Designing a nanobody against an anti-sigma factor antagonist

How can one binder suit both a strand edge, which offers backbone hydrogen bonds, and a helix that mixes small nonpolar side chains with charged ones? This site on the anti-sigma factor antagonist from Rhizocola hellebori poses that problem. All structures and binding changes here come from computation, and none is a laboratory measurement.

Target sequence: MYVEAAIQAAHTASVRIVGELTFESVAEAREQLRALIDAGCRHLVVDIGRLDFCDSTGLGLLLQLRAELIDGAGCLELRGAHGQPRRILDITGAHILFTAAERHRTTSPATSSGRMGVGSH

Starting nanobody: DVQLQESGGGSVQAGGSLTLSCTASGLDSRLYSLGWYRQAPGKERELIATISPNGIKIYKDSVQGRFIITRDNTGDNTKSTVTLQMNRLKPEDTAVYYCNTRRVRTDDQTWGQGTRVTVSS

A model of the two together, with the target as the first chain:
């Protein structure tokens, strides 16, 4: 298991988790994600498209950090869930927490397309 | 009270290298993330590199592979020196660079006064 992380903007970071997120590997992932939060990132985009396996400890990490970020007016997005990690999200019902955020974000561009807002003409 | 001393800026031709240094004192270094921000004229200040208390390094995509952040804490943890080695500099890297300390959990920050870096073609 390894983690690739990069700062994208002042408060946004991207993370890719590769391999397996389990009780044996979660400490390294926690340190990487914690380092981003401690550096002031509040919007984490976590790509699990190359995550092959996730146990309850791995899911627990993602849920704990999501809750902490929401408390700080931030967010944690999950992208690319498939295979066994997707099944764990579905079985536990946790997919609603992450899929709902994706669903809302996906629909926003269409609703905002017709107006430049307060930005005058 | 955290105090910062910055050094190392200047002018260099494209393709060159510079090293920025910042010494932080008046802190417990185990409780602080250290980082470098930069601000180009007319742009917002952006985080470009951060290093956690336990040494995890994270970079903005545009500097990954070219910049190297390191930190060195004194044995009594009362001072930290954070260094940014900037290689293969581009004109787009021209900015004022700011050292930053951020206390983990409380998000209290201290900023350096800024160090100008100019990269000419």
């Amino acid at each position: 298991m390894y983690v690739e992380a990069a700062i994208q903007a002042a408060h946004t970071a991207s993370v890719r988790i590769v391999g397996e997120l389990t009780f044996e590997s979660v400490a390294e992932a926690r340190e990487q994600l914690r380092a981003l939060i401690d550096a002031g990132c509040r919007h984490l985009v976590v790509d699990i498209g190359r995550l092959d396996f996730c146990d309850s400890t791995g899911l627990g990490l993602l849920l704990q950090l999501r809750a902490e970020l929401i408390d700080g007016a931030g967010c944690l997005e999950l992208r690319g869930a498939h295979g066994q990690p997707r099944r764990i999200l579905d079985i536990t019902g946790a997919h609603i927490l992450f899929t709902a955020a994706e669903r809302h974000r996906t629909t926003s561009p269409a609703t905002s397309s017709g107006r430049m807002g307060v930005g005058s003409h | 009270d955290v105090q910062l001393q910055e050094s190392g800026g200047g002018s260099v031709q494209a393709g060159g290298s510079l090293t920025l240094s910042c010494t932080a004192s008046g802190l417990d270094s185990r409780l602080y993330s250290l980082g470098w921000y930069r601000q180009a004229p007319g742009k917002e200040r952006e985080l470009i590199a951060t290093i956690s208390p336990n040494g995890i390094k994270i970079y903005k995509d545009s500097v990954q592979g070219r910049f190297i952040i390191t930190r060195d804490n004194t044995g009594d943890n009362t001072k930290s020196t954070v260094t940014l080695q900037m290689n293969r500099l581009k004109p787009e890297d021209t900015a004022v660079y700011y050292c930053n300390t951020r206390r983990v959990r409380t998000d209290d920050q201290t900023w350096g006064q800024g160090t100008r870096v100019t990269v000419s073609s």

Numbering runs sequentially along each chain, without an antibody scheme. Every swap is in the nanobody, and each candidate is built on and compared with the running best, initially the starting design.

1. What does p.Thr50Trp + p.Ile56Asn do? Result: The candidate is predicted to bind far worse, with no reliable placement on the target. In the starting CDR2, Thr50 rests on target Ala39, and Ile56 on target Glu31, Gln32 and Ala35. Either the bulky tryptophan or the polar asparagine could disturb this fit against the helix.

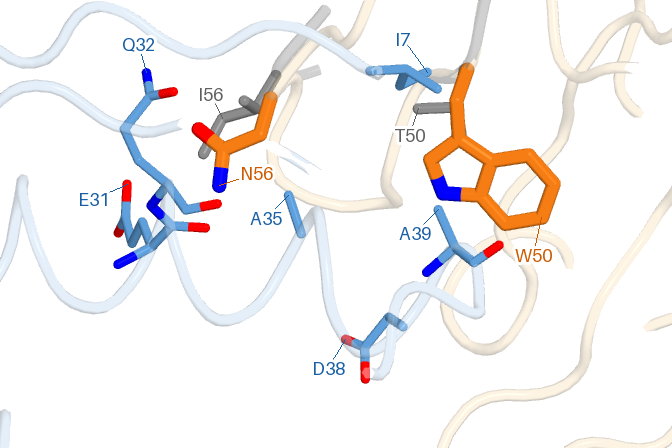
Swaps p.Thr50Trp + p.Ile56Asn on the earlier pose near target Gln32, Ala35 and Ala39, with old side chains gray, new ones orange and target residues blue. In every panel, a dashed line is a polar contact in that particular model; a bond that most other predictions lack is treated as absent in the text.

2. How does p.Ser33Asn + p.Ser52Asp fare? Result: Predicted binding is far worse, and the pose is uncertain. Ser33 in CDR1 only grazes target Asp38 and Ala39, while Ser52 in CDR2 lies against target Ala35. Aspartate may be unwelcome beside an acidic helix, though the swaps are not separated here.

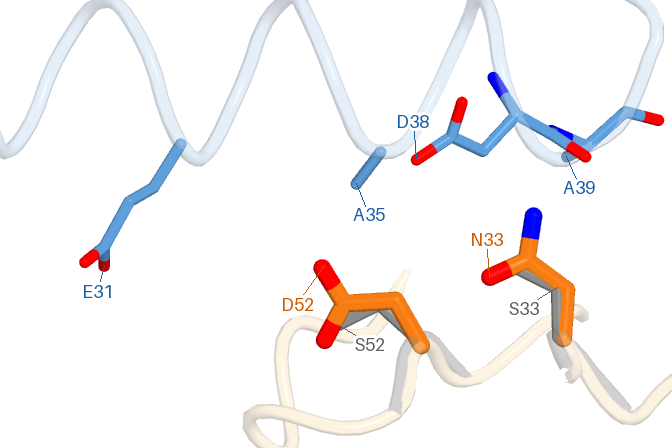
Swaps p.Ser33Asn + p.Ser52Asp on the earlier pose, with target Glu31, Ala35, Asp38 and Ala39.

3. What about p.Ser33Asn + p.Asp107Glu? Result: This pair is predicted to bind far worse and finds no dependable pose. Asp107 in CDR3 forms a salt bridge with target Arg42. Glutamate keeps the charge and Ser33 contributes little contact, so the old interactions do not readily explain the drop.

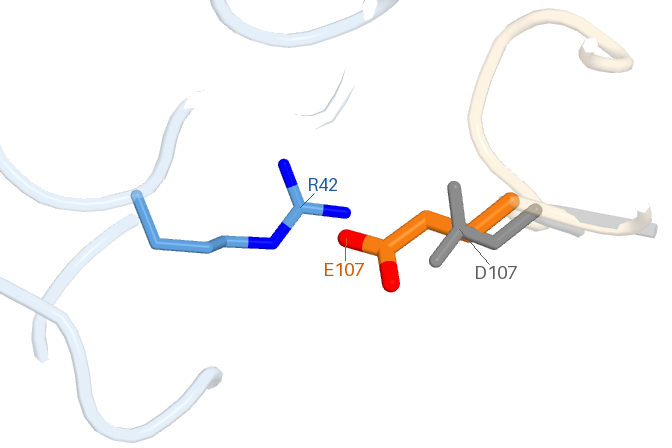
Swap p.Asp107Glu on the earlier pose, beside target Arg42.

4. What happens with p.Ile56Lys? Result: Alone, it is predicted to bind far worse, leaving the docking unclear. Although target Glu31 is nearby, a long, charged lysine probably cannot reproduce isoleucine's compact fit against target Gln32 and Ala35.

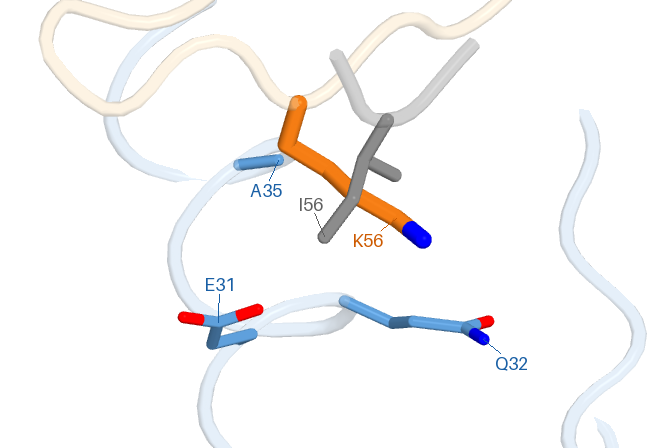
Swap p.Ile56Lys with target Glu31, Gln32 and Ala35.

5. How does p.Arg102Asn compare? Result: The prediction is far worse binding, without a trustworthy pose. Arg102 in CDR3 hydrogen-bonds to the backbone of target Ala39 and leans on that residue and target Gly40. Asparagine likely lacks the reach, and it also gives up the positive charge.

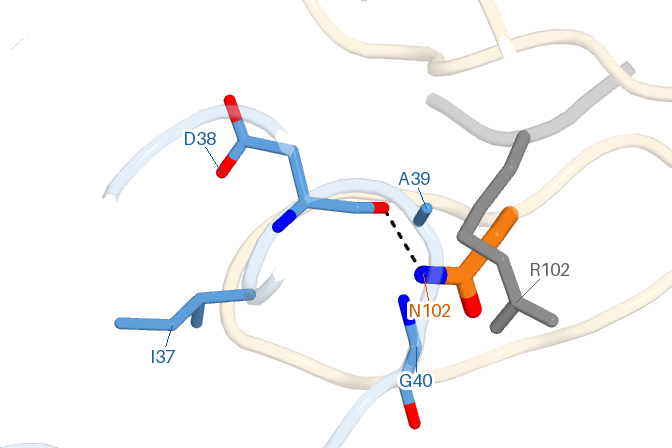
Swap p.Arg102Asn with target Asp38, Ala39 and Gly40.

6. What comes of p.Ile58Leu + p.Val104Lys? Result: The candidate is predicted to bind worse. Ile58 in CDR2 spans the target's strand (Ala5, Ala6, Ile7) and helix (Ala35, Leu36), but leucine keeps only the helix contacts. Lys104 in CDR3 touches target Asp38 as valine does, with no salt bridge. The lost strand packing is the likelier cause.

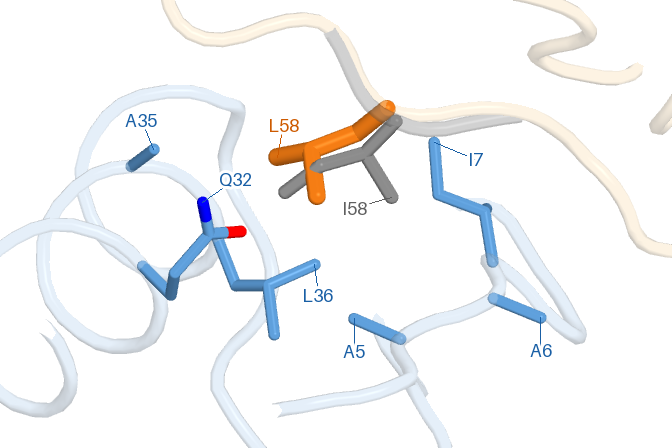
Swap p.Ile58Leu with target Ala5, Ala6, Ile7, Ala35 and Leu36.

7. What does p.Thr50Asp + p.Ile56Pro do? Result: Binding is predicted to be far worse, and no clear pose emerges. Aspartate would put a charge where threonine meets nonpolar target Ala39. Proline would constrain the backbone where isoleucine meets the helix. Either could be responsible.

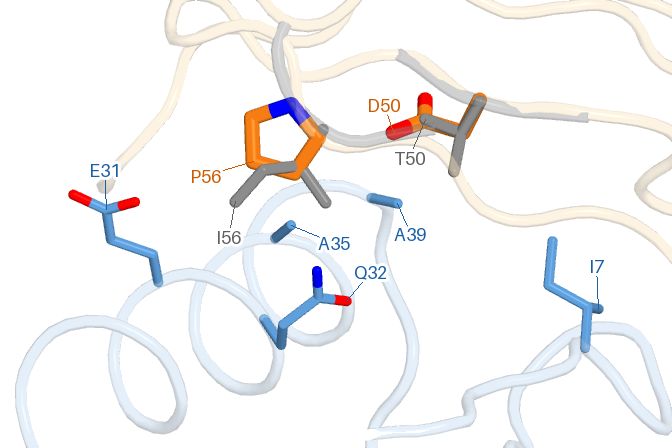
Swaps p.Thr50Asp + p.Ile56Pro on the earlier pose, with target Gln32, Ala35 and Ala39.

8. How does p.Ser33Lys + p.Arg102Met fare? Result: It is predicted to bind far worse, with its placement in doubt. Methionine cannot donate arginine's hydrogen bond to the backbone of target Ala39, which fits candidate 5. Lysine might also crowd the spot that little Ser33 occupies.

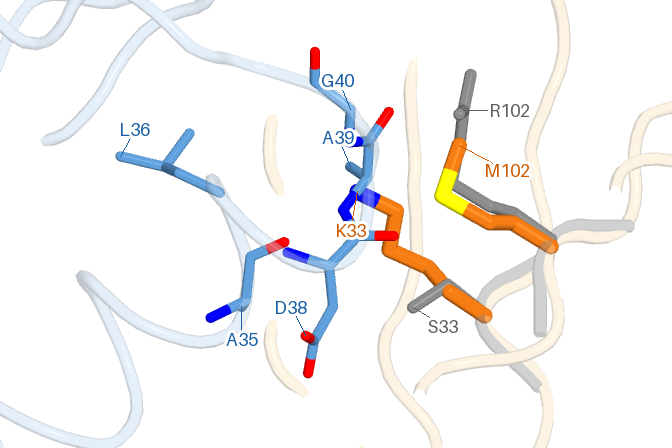
Swaps p.Ser33Lys + p.Arg102Met on the earlier pose, with target Asp38, Ala39 and Gly40.

9. What about p.Val104Arg? Result: This candidate is predicted to bind better and becomes the running best. Valine merely touches target Asp38, whereas arginine forms a salt bridge with it. Its broad guanidinium group seems to reach a pairing that lysine misses in candidate 6.

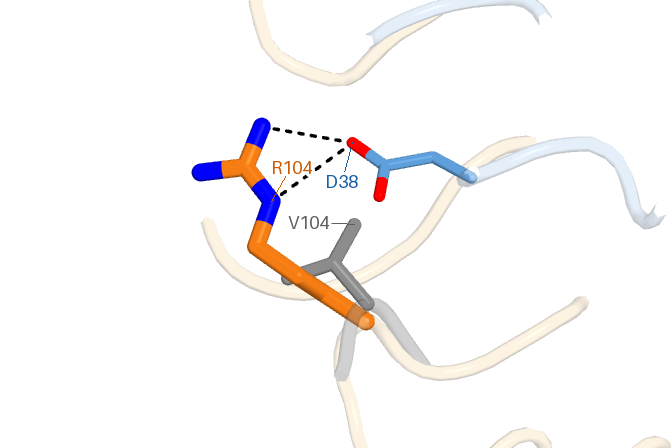
Swap p.Val104Arg beside target Asp38.

10. What happens with p.Ser52Tyr + p.Ile56Leu? Result: Far worse binding is predicted, with no convincing pose. Both original side chains lie against target Ala35. A tyrosine ring may not fit in serine's place, and leucine's different branching could add to the mismatch.

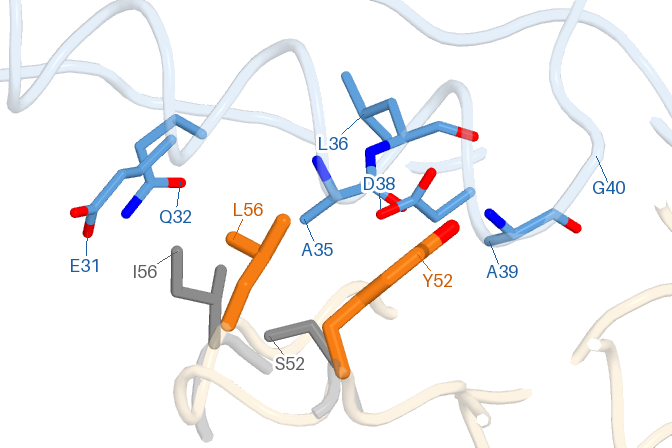
Swaps p.Ser52Tyr + p.Ile56Leu on the earlier pose, with target Glu31, Gln32 and Ala35.

11. How does p.Ser33Asn + p.Ile56Ser compare? Result: The pair is predicted to bind better, and both swaps carry forward. The nanobody shifts on the target. Ser56 hydrogen-bonds to target Glu28 and the backbone of target Val3, and nestles against target Val3 and Gln32. Asn33 only brushes target Glu31 and Gln32. Elsewhere in CDR2, Ser52 gains a hydrogen bond to target Glu28, Asn54 settles against that glutamate, and Lys57 pairs backbones with target Val3. These gains appear to outweigh Thr50 leaving target Ala39 and Ile58 leaving target Ala5 and Ala6. Serine's contacts are suggestive, but neither swap is tested alone.

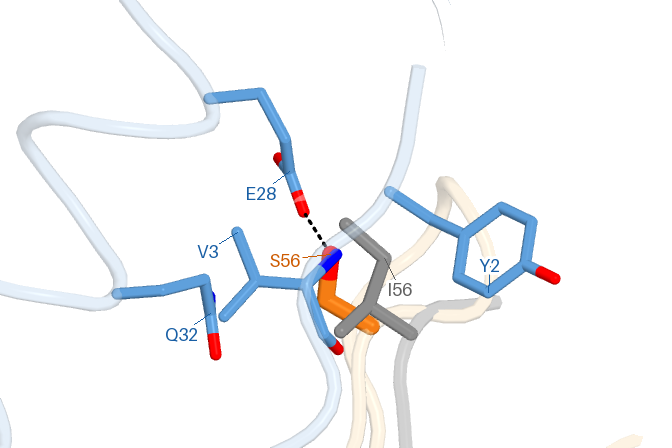
Swap p.Ile56Ser with target Val3, Glu28 and Gln32, the earlier binder overlaid on this candidate's pose.

12. What comes of p.Ser56Leu + p.Tyr59Gln? Result: Predicted binding is far worse, and the pose becomes unreliable. Leucine has no hydroxyl to maintain Ser56's hydrogen bonds. Tyr59 in CDR2 pairs with target Ala5 and Ile7 through its backbone, which glutamine could also do, so suspicion falls more on position 56.

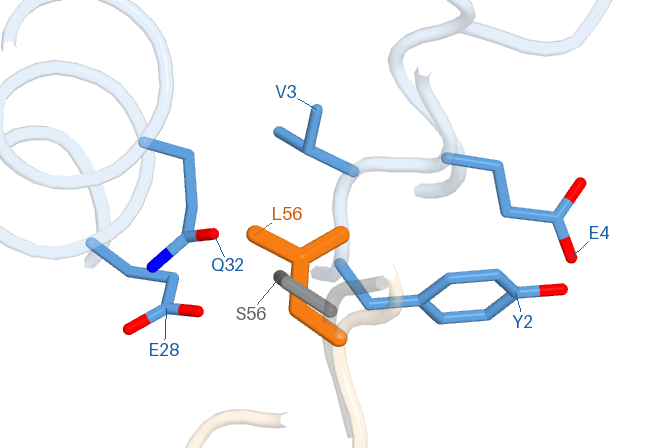
Swap p.Ser56Leu on the earlier pose, with target Val3, Glu28 and Gln32.

13. What does p.Ser56Gln do? Result: It is predicted to bind far worse, without a settled pose. Glutamine can form hydrogen bonds, but is probably too long to fit between target Val3, Glu28 and Gln32. Polarity alone appears insufficient.

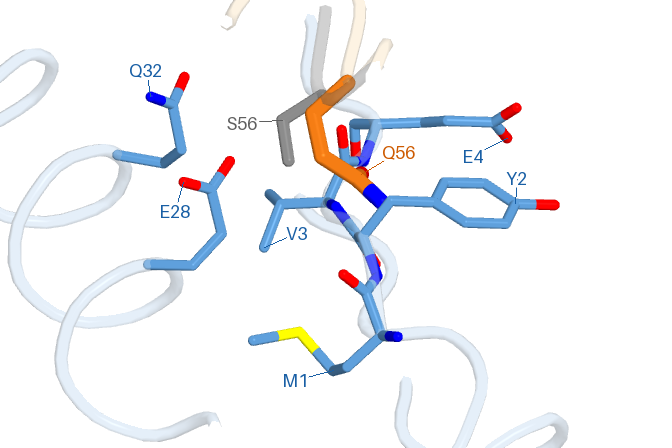
Swap p.Ser56Gln on the earlier pose, with target Val3, Glu28 and Gln32.

14. How does p.Arg104His + p.Asp107Arg fare? Result: The candidate is predicted to bind better and takes over as the running best. In the shifted pose, Arg104 forms salt bridges with target Glu28 and Glu31, while Asp107 sits unfavorably near target Glu31 and Asp38. His104 gives up those bridges but still rests on target Glu31. Arg107 pairs with target Asp38 and lies against target Arg34 despite their like charges. Asn33 also gains a hydrogen bond to target Gln32, and Arg102 gains packing on target Ala35 and Asp38. The charge reversal plausibly helps, though it is not isolated.

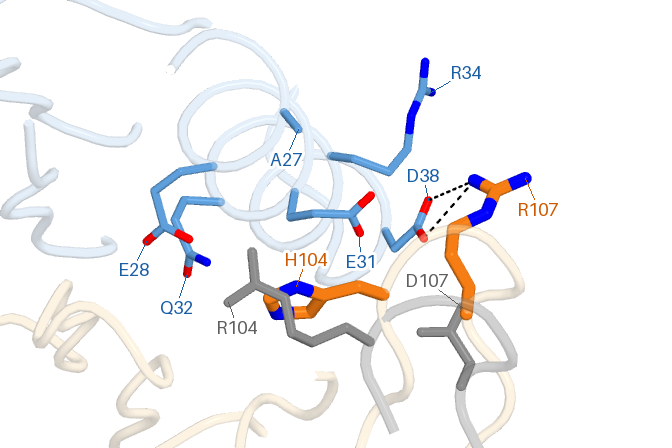
Swaps p.Arg104His + p.Asp107Arg with target Glu28, Glu31, Arg34 and Asp38.

15. What about p.Asn54Lys? Result: Predicted binding is about the same, so Asn54 stays. Both side chains lie against target Glu28, and lysine forms no salt bridge there. A nearby opposite charge does not guarantee a gain.

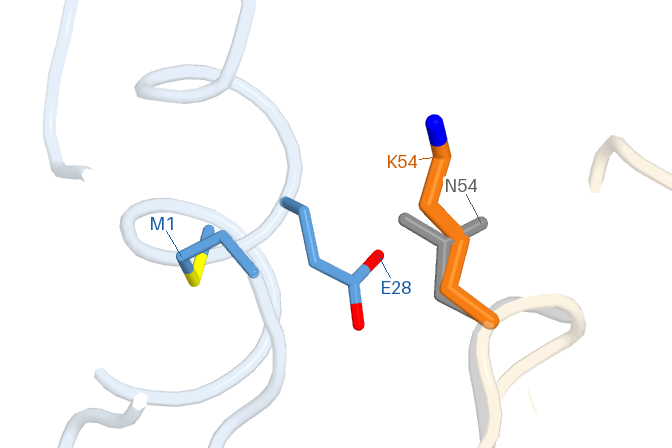
Swap p.Asn54Lys with target Met1 and Glu28.

16. What happens with p.Lys57Tyr + p.Arg105Ile? Result: The candidate is predicted to bind about as well, and neither swap is kept. Tyr57 preserves the backbone pairing with target Val3 and Ala5, adding a hydrogen bond and packing with target Glu4. Ile105 in CDR3 retains the backbone hydrogen bond to target Glu31, while Arg107 loses its bridge to target Asp38. Both swapped positions work through their backbones, which may explain the tolerance.

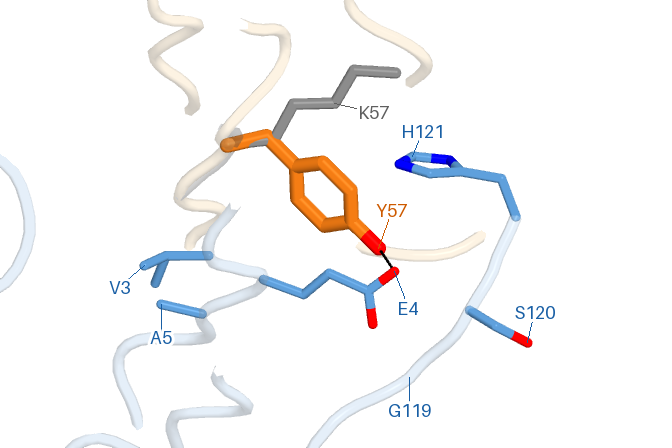
Swap p.Lys57Tyr from the paired change, with target Val3, Glu4 and Ala5.

17. How does p.Lys57Tyr compare on its own? Result: Predicted binding is essentially unchanged, and Lys57 remains. The backbone pairing persists and tyrosine again engages target Glu4, but that extra contact seems to offer no net advantage over lysine.

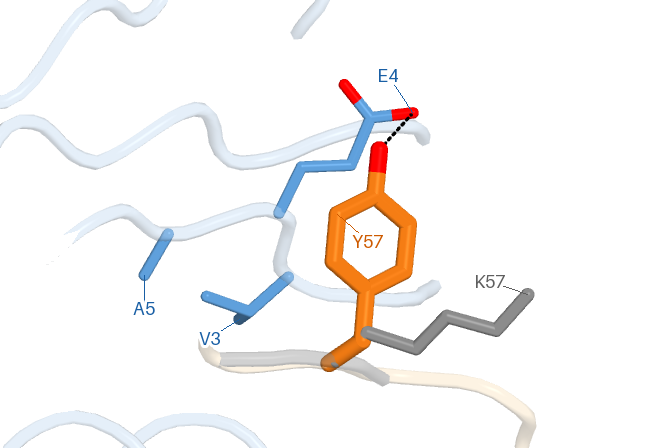
Swap p.Lys57Tyr alone, with target Val3, Glu4 and Ala5.

18. What does p.Ser52Tyr do? Result: It is predicted to bind far worse. Tyrosine trades serine's hydrogen bond to target Glu28 for packing on target Gln32. Ser56 also loses its bond to target Glu28, Asn33 its bond to target Gln32, and framework Leu47 its contact with target Ile7. New bonds from Asn54 and Ser56 to target Gln32 apparently do not compensate. The ring seems to unsettle a network built around small side chains.

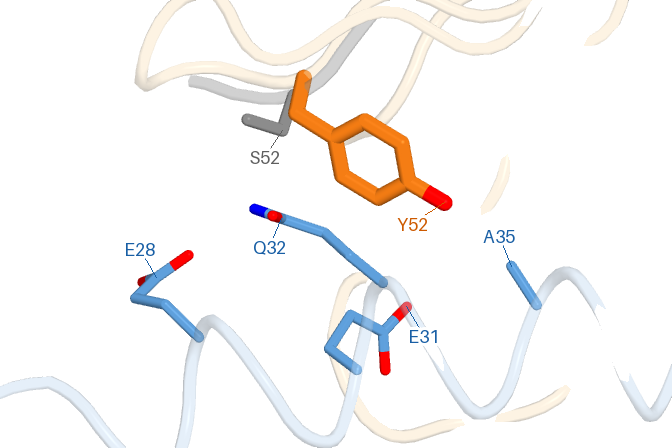
Swap p.Ser52Tyr with target Glu28, Glu31, Gln32 and Ala35.

The best design overall is candidate 14, carrying p.Ser33Asn + p.Ile56Ser + p.Val104His + p.Asp107Arg. It is predicted to bind far better than the start, with a confidently modelled interface.

Final nanobody: DVQLQESGGGSVQAGGSLTLSCTASGLDSRLYNLGWYRQAPGKERELIATISPNGSKIYKDSVQGRFIITRDNTGDNTKSTVTLQMNRLKPEDTAVYYCNTRRHRTRDQTWGQGTRVTVSS

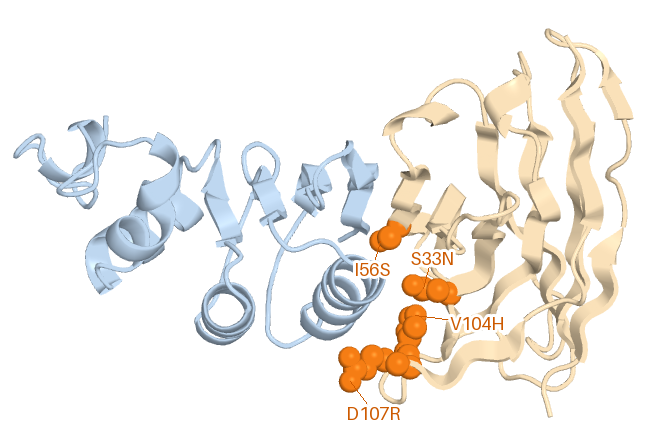
The final complex, with the target pale blue, the nanobody pale orange and side chains that differ from the start as orange spheres.

What does this target want from a binder? Along the strand, the predictions favor backbone pairing from nanobody positions 57, 59 and 61 to target Val3, Ala5 and Ile7, supported by nonpolar Leu47 and Ile58 against target Ile7. They favor small hydroxyl side chains at nanobody positions 52 and 56, both bonding to target Glu28, with Asn33 reaching target Gln32. On the helix, they favor Arg102 and Arg107 paired with target Asp38, and His104 against target Glu31.

Nanobody positions 54, 57 and 105 accept the alternatives tried, without predicted gain. The predictions argue against bulk at 52, long side chains at 56 and shortening Arg102 and, less directly, against leucine at 58 or an acid at 107 facing the helix's carboxylates.